Researcher: A leucine in a helix, with glutamates and serines nearby, marks this site on a VOC family protein from Pseudomonadota. The binder is a nanobody, with residues numbered sequentially rather than by an antibody scheme.

Target: MIGYTCVGTNDLDRAVHFYSELFGLLGAQAFFKSDRGIGWGVSRDKPMFSVLKPFNGEQATAGNGTMVALSASSPEEVQALHAKAIALGGTDEGSPGPRGSGFYGAYFRDLDGNKLAAFCMVKV

Starting nanobody: QVQLQESGGGLVQAGGSLRLSCKASGIIFSNYVMTWYRQAPGKERELVALIGLQGKSFTVDSVKGRFTISRDNVQNTVYLEMNNLKPEDTAVYYCNARDVETKIQYWGQGTQVTVSS

Predicted structure:
């Protein structure tokens, strides 16, 4: 149902470095690039994540109450994504662990304050 | 038939080096994220290192600077180069392959690494 998502940045080169390192662990690759931003995905038939400079030229903001959740394949991948994001300068918003109803998840923010999760389903 | 075969384990003295290999067959290797796990006696299996399709990698803090993951997509093989080995690195080491799109996973049988003091 979701075709792609976008988050804003105030420093495109920094954001591209952050997401290229992080998404490389998931095996994602860049599918489009422009002067305003970049989009990544694992295939053309799956949803993409993109980072863009705002169209109106104003400062990007994180959008209170928004989050993009990255689908991982195991608790160990969730842990790796979270640890990598923190090592890249991201902010810890919730360490890896069970979240109820079979969810295992971790939460962080990128360098522009955009909130993300990494999660997988575990057998209860 | 998918097979992951680890090799290169053994007994080594502390401070020594080993290179583990995991050869894959029955998959399109270039479509898989490759991961090394280990399980020490009496402990849960833990992540050691992983490598994405284009060579981006992650290594856990306890082995960072000592262990290096790499891959050879021509030979369908992932490697773990282990240097300055310590007794706490003693474990069975497992290879894992995960399809990036389907998330289907395969596991090797494991190879024993024993580090004596």
């Amino acid at each position: 149902m979701i075709g792609y998502t976008c988050v804003g940045t105030n420093d495109l080169d920094r954001a591209v470095h952050f997401y290229s390192e992080l998404f490389g662990l998931l095996g994602a690759q860049a599918f489009f690039k422009s002067d305003r931003g970049i989009g990544w995905g694992v295939s053309r038939d799956k949803p993409m994540f993109s980072v863009l400079k705002p169209f109106n030229g104003e400062q990007a903001t994180a959008g209170n109450g928004t989050m993009v959740a990255l689908s991982a394949s195991s608790p160990e991948e969730v842990q790796a994504l979270h640890a990598k994001a923190i090592a890249l300068g991201g902010t810890d918003e919730g360490s890896p662990g069970p979240r109820g109803s079979g969810f295992y998840g971790a939460y962080f923010r990128d360098l522009d304050g955009n909130k993300l999760a990494a999660f997988c389903m575990v057998k209860v | 038939q998918v097979q992951l075969q680890e090799s290169g384990g053994g007994l080594v003295q502390a401070g020594g080096s080993l290179r583990l290999s995991c050869k894959a067959s029955g998959i399109i290797f270039s479509n898989y994220v490759m991961t090394w796990y280990r399980q020490a006696p009496g402990k849960e299996r833990e992540l050691v290192a992983l490598i994405g399709l284009q060579g981006k990698s992650f290594t856990v803090d306890s082995v960072k600077g000592r262990f290096t993951i790499s891959r050879d997509n021509v030979q369908n093989t992932v490697y773990l180069e282990m240097n300055n080995l310590k007794p706490e690195d003693t474990a069975v080491y497992y290879c894992n392959a995960r399809d990036v799109e389907t998330k289907i996973q395969y596991w090797g049988q494991g190879t024993q690494v024993t580090v004596s003091s």

How do they meet?

Modeller: The structures and shifts in binding here are all computed predictions, not observations. In the nanobody's CDR2 loop, Leu50 and Phe58 rest against that leucine, target Leu25. CDR3 reaches target Ser43, Ser71, Ser73 and Glu77, while framework Tyr37 and Leu47 lie against target Glu76.

Researcher: What happens with phenylalanine in place of the nanobody's Leu50 and threonine in place of Val100?

Modeller: Computed binding goes down sharply, and no reliable pose emerges. Leu50 sits against target Leu25, whereas Val100 only grazes the target. An aromatic ring may crowd the leucine contact, though neither change is tested alone.

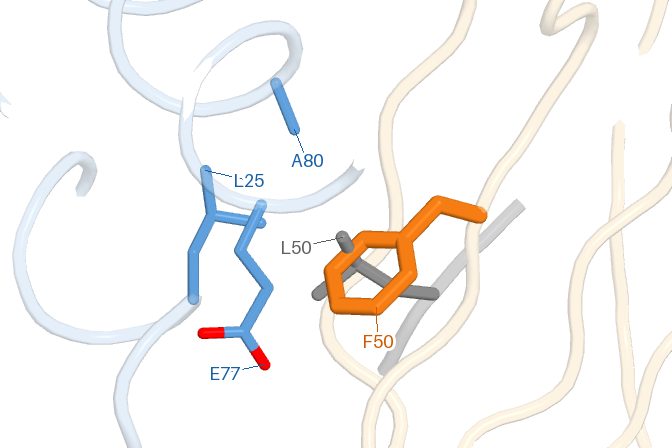
Phenylalanine in place of Leu50, near target Leu25, Glu77 and Ala80, with the old side chain gray, the new one orange and target residues blue. The close-ups each come from a single predicted structure, whose polar contacts are dashed; a bond that most other predictions lack is treated as absent in the text.

Researcher: And asparagine in place of Leu50, with serine in place of Phe58?

Modeller: That is far less likely to bind, by the model. Both original residues cover target Leu25, and Phe58 also meets target Ala80 and Ala83. The variant has no dependable placement, plausibly because smaller polar groups cover this hydrophobic patch poorly.

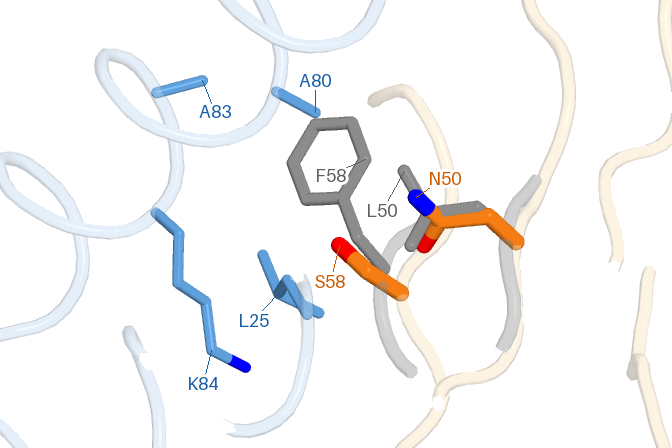
Asparagine in place of Leu50 and serine in place of Phe58, overlaid on the earlier pose near target Leu25, Ala80 and Ala83.

Researcher: Aspartate in place of Leu50 and leucine in place of Glu101?

Modeller: Computed binding falls steeply, leaving the pose uncertain. Aspartate would put a charge against target Leu25, and leucine's side chain cannot keep Glu101's hydrogen bond to target Ser43.

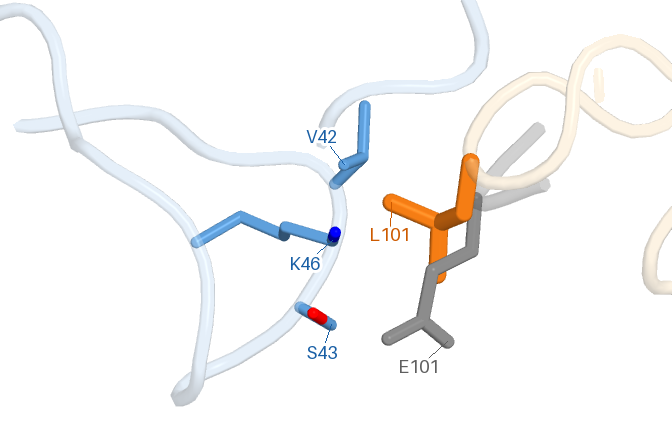
Leucine in place of Glu101, overlaid on the earlier pose near target Val42, Ser43 and Lys46.

Researcher: What about serine in place of Lys56 and tyrosine in place of Lys103?

Modeller: Computed binding goes up greatly, making this the incumbent. Tyr103 keeps the lysine's hydrogen bonds to target Ser71 and lies against Ala72 as well as Ser73. Ser56 gives up a salt bridge to target Glu21 but still touches Gly24, and the neighboring Ser57 gains a backbone hydrogen bond to target Lys84. The ring's broader contact and the new bond may both help.

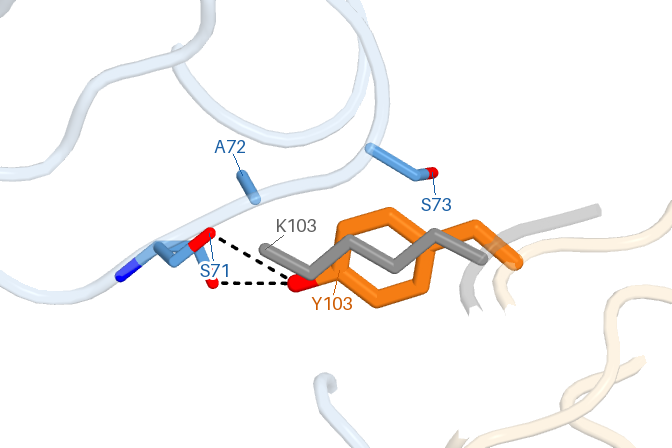
Tyrosine in place of Lys103, beside target Ser71, Ala72 and Ser73.

Researcher: On that incumbent, serine in place of Tyr32 and glutamine in place of Glu101?

Modeller: By the model, it is much less likely to bind. Position 32, in CDR1, has no steady target contact either way. Gln101 trades the hydrogen bond to target Ser43 for a backbone bond to target Lys46. Elsewhere, Tyr103 loses its bonds to target Ser71, and Arg98 its packing against target Glu77, suggesting that CDR3 shifts.

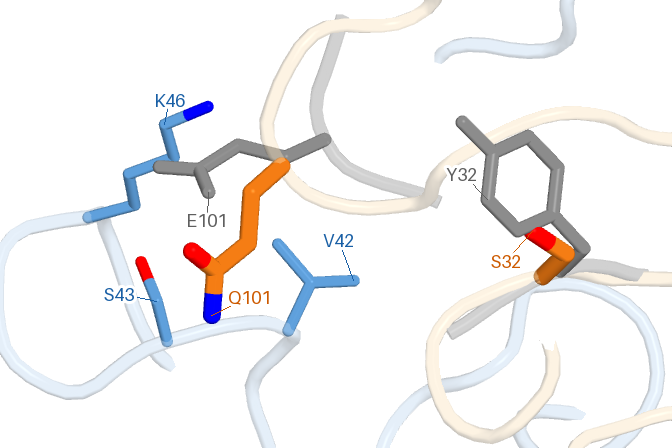
Serine in place of Tyr32 and glutamine in place of Glu101, with target Val42, Ser43 and Lys46.

Researcher: Aspartate in place of Ser57, with tyrosine in place of Arg98?

Modeller: This round brings a large drop in computed binding and no trustworthy pose. Arg98 forms a salt bridge with target Glu77 and hydrogen bonds to target Ser73 and the Leu26 backbone. Tyrosine lacks the charge and probably cannot reproduce that network.

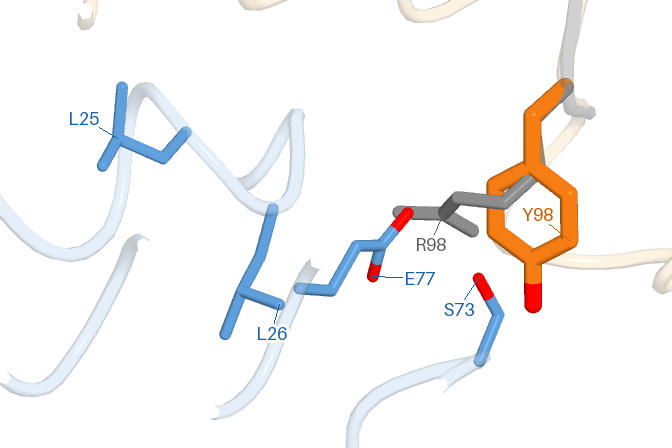
Tyrosine in place of Arg98, overlaid on the earlier pose near target Leu26, Ser73 and Glu77.

Researcher: How about aspartate in place of Leu50 and glutamine in place of Arg98?

Modeller: Computed binding goes far down, with no settled placement. The pair presumably sacrifices both the hydrophobic contact with target Leu25 and the salt bridge to target Glu77.

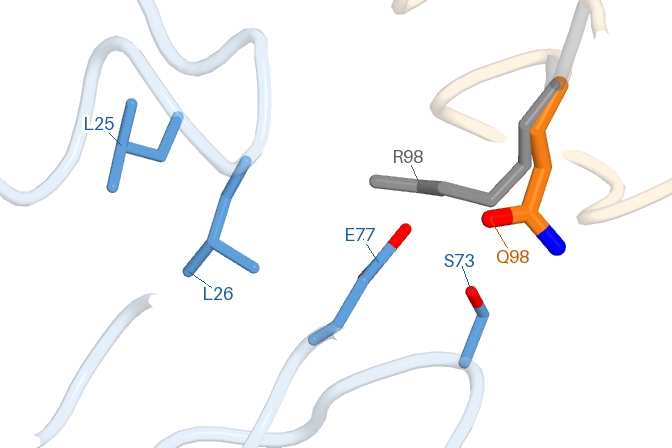
Glutamine in place of Arg98, overlaid on the earlier pose near target Leu25, Ser73 and Glu77.

Researcher: Methionine in place of Ser57 and glutamine in place of Tyr103?

Modeller: The model makes binding far less likely and gives no clear pose. Glutamine lacks the ring that lies along target Ser71 to Ser73. Ser57 bonds through its backbone, so the contacts leave methionine's part unexplained.

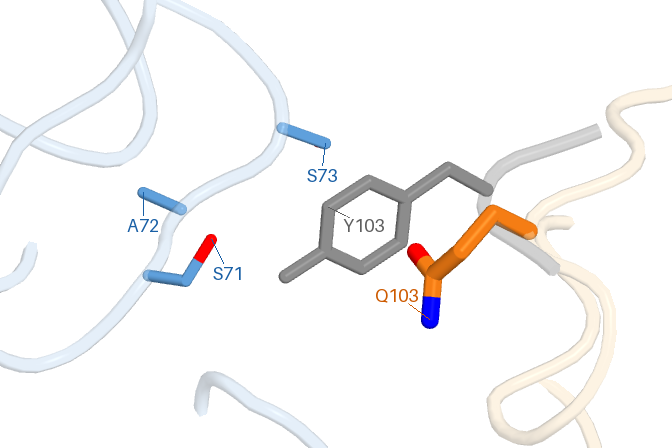
Glutamine in place of Tyr103, beside target Ser71, Ala72 and Ser73.

Researcher: And tyrosine in place of Phe58, with histidine in place of Gln105?

Modeller: Computed binding goes up, and both changes join the incumbent. Tyr58 keeps the contacts with target Leu25, Ala80 and Ala83. His105 hydrogen-bonds to target Ser73, which Gln105 only brushes in the previous incumbent. That may contribute, although Tyr103 loses its bond to the side chain of target Ser71.

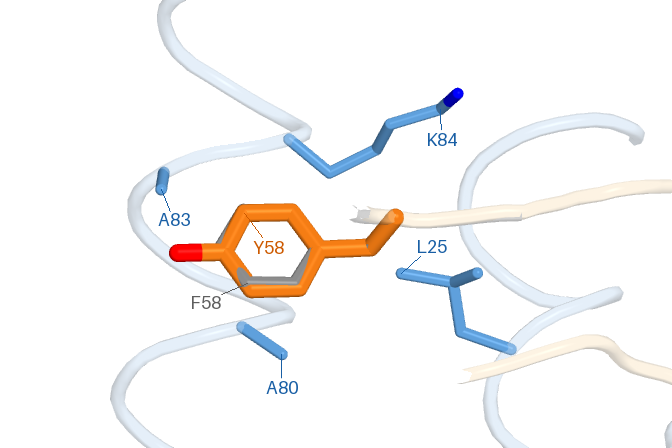
Tyrosine in place of Phe58, near target Leu25, Ala80 and Ala83.

Researcher: Alanine in place of Leu50 and asparagine in place of Ser57?

Modeller: It is less likely to bind, by the model. Asn57 preserves the backbone bond to target Lys84, but Ala50 scarcely reaches target Leu25, so lost hydrophobic contact is the likelier cause.

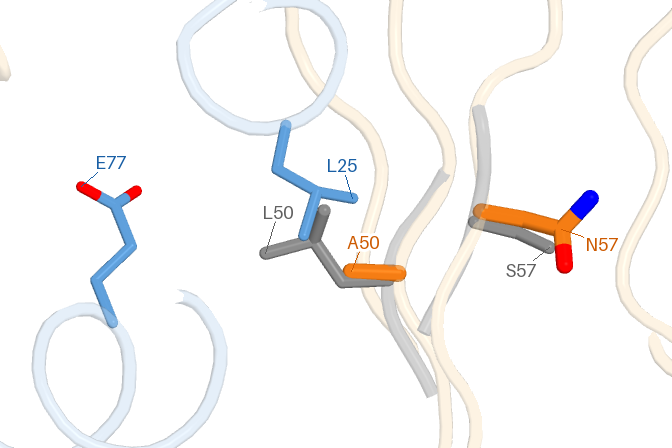
Alanine in place of Leu50 and asparagine in place of Ser57, with target Leu25 and Glu77.

Researcher: What of phenylalanine in place of Tyr58 and aspartate in place of Tyr103?

Modeller: Computed binding drops heavily. Phe58 touches the same target residues as tyrosine, while Asp103 loses target Ser71 and Ala72 and only skims Ser73, making it the stronger suspect. Ser56 gains a hydrogen bond to target Glu21, and Glu101 swaps its bond to target Ser43 for a backbone bond to Lys46.

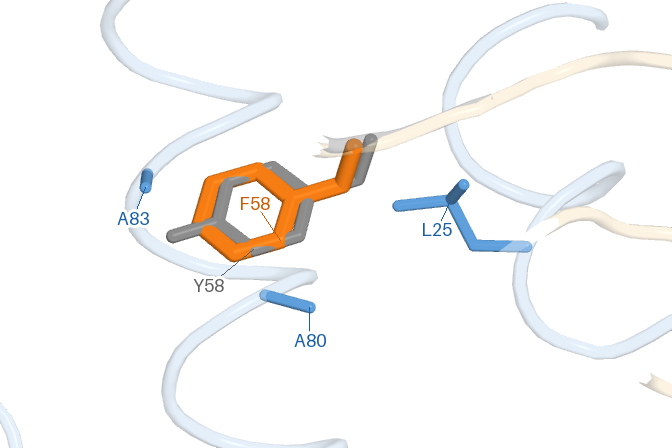
Phenylalanine in place of Tyr58, near target Leu25, Ala80 and Ala83.

Researcher: Tyrosine in place of Val100 and leucine in place of Tyr103?

Modeller: Binding becomes much less likely, by the model. Tyr100 adds target Val42 to valine's contact with Gly27, and the previous round's bonds to target Glu21 and Lys46 reappear. But Leu103 retains only target Ser73, against which Arg98 stops packing. Hydrophobicity alone seems insufficient at 103.

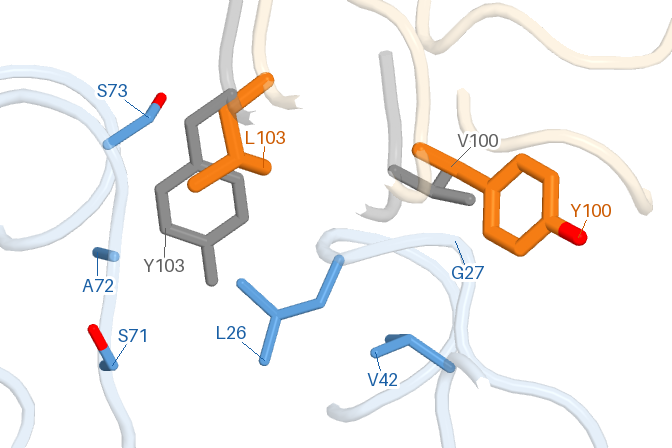
Tyrosine in place of Val100 and leucine in place of Tyr103, with target Gly27, Val42 and Ser71 to Ser73.

Researcher: Glutamate in place of Gly52, with valine in place of Ser57?

Modeller: Computed binding goes down a long way, and the pose is unresolved. Gly52 just touches target Gly24, so a side chain may not fit there. Valine might also disturb the backbone bond to target Lys84.

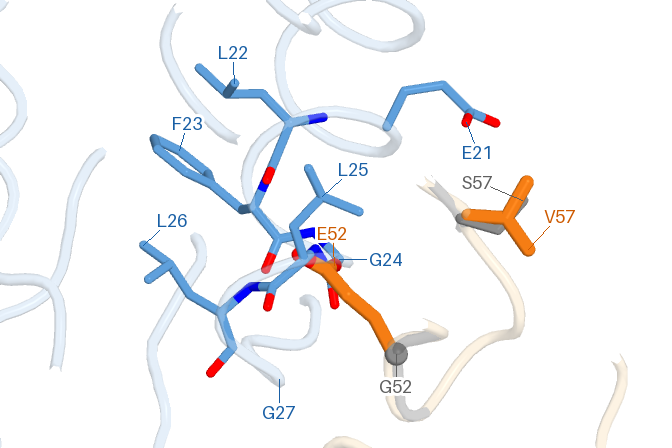
Glutamate in place of Gly52 and valine in place of Ser57, overlaid on the earlier pose near target Glu21 to Gly27.

Researcher: Glutamate in place of Tyr58 and leucine in place of Arg98?

Modeller: That is far less likely to bind, by the model, and lacks a convincing pose. The chemistry looks mismatched twice: a charge faces the hydrophobic patch at target Leu25, while a hydrocarbon faces target Glu77.

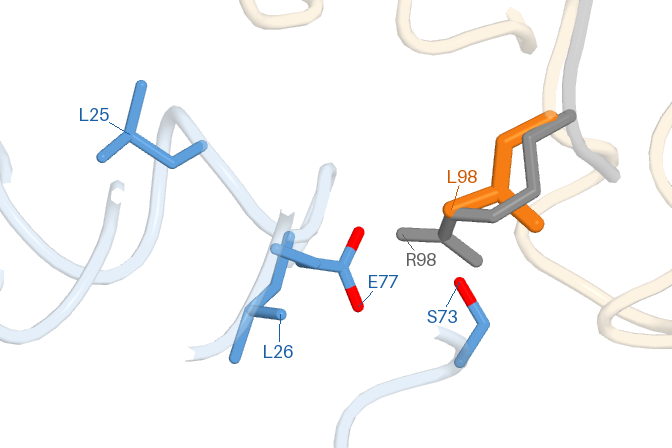
Leucine in place of Arg98, near target Leu26, Ser73 and Glu77.

Researcher: And leucine in place of Gly52, with glutamine in place of Arg98?

Modeller: Computed binding falls sharply, without a reliable placement. Leucine may crowd target Gly24, and neutral glutamine cannot form arginine's salt bridge with target Glu77.

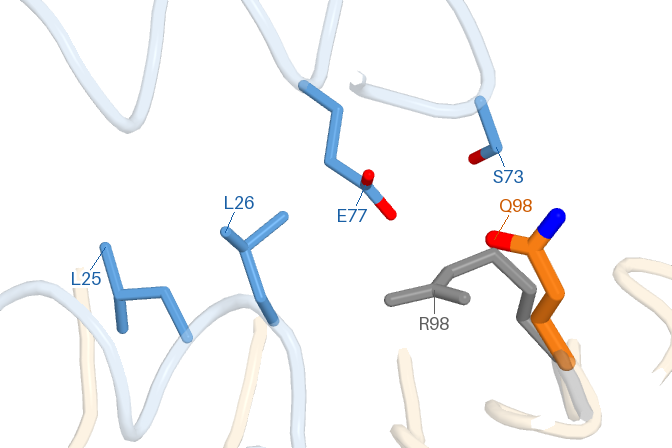
Glutamine in place of Arg98, overlaid on the earlier pose near target Leu26, Ser73 and Glu77.

Researcher: Which design comes out best?

Modeller: The incumbent carrying Ser56, Tyr58, Tyr103 and His105, which by the model is far more likely to bind than the starting nanobody.

Final nanobody: QVQLQESGGGLVQAGGSLRLSCKASGIIFSNYVMTWYRQAPGKERELVALIGLQGSSYTVDSVKGRFTISRDNVQNTVYLEMNNLKPEDTAVYYCNARDVETYIHYWGQGTQVTVSS

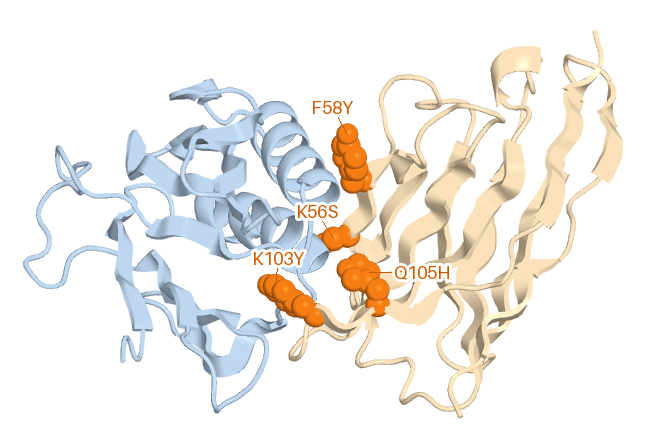
The whole final complex, with the target pale blue, the binder pale orange and side chains that differ from the start as orange spheres.

Researcher: So what does this target want from a binder?

Modeller: The changes all come in pairs, so preferences at single positions are inferred. The predictions favor leucine at binder position 50 and an aromatic ring at 58, covering the hydrophobic patch around target Leu25. In CDR3 they favor arginine at 98 opposite target Glu77, tyrosine at 103 along the target's Ser71 to Ser73 loop, and perhaps histidine at 105 and glutamate at 101 as hydrogen-bond partners. The salt bridge from 56 appears dispensable. They disfavor polar or charged replacements on the hydrophobic patch, shrinking or enlarging Leu50, adding bulk at Gly52, neutralizing Arg98 and removing the ring at 103.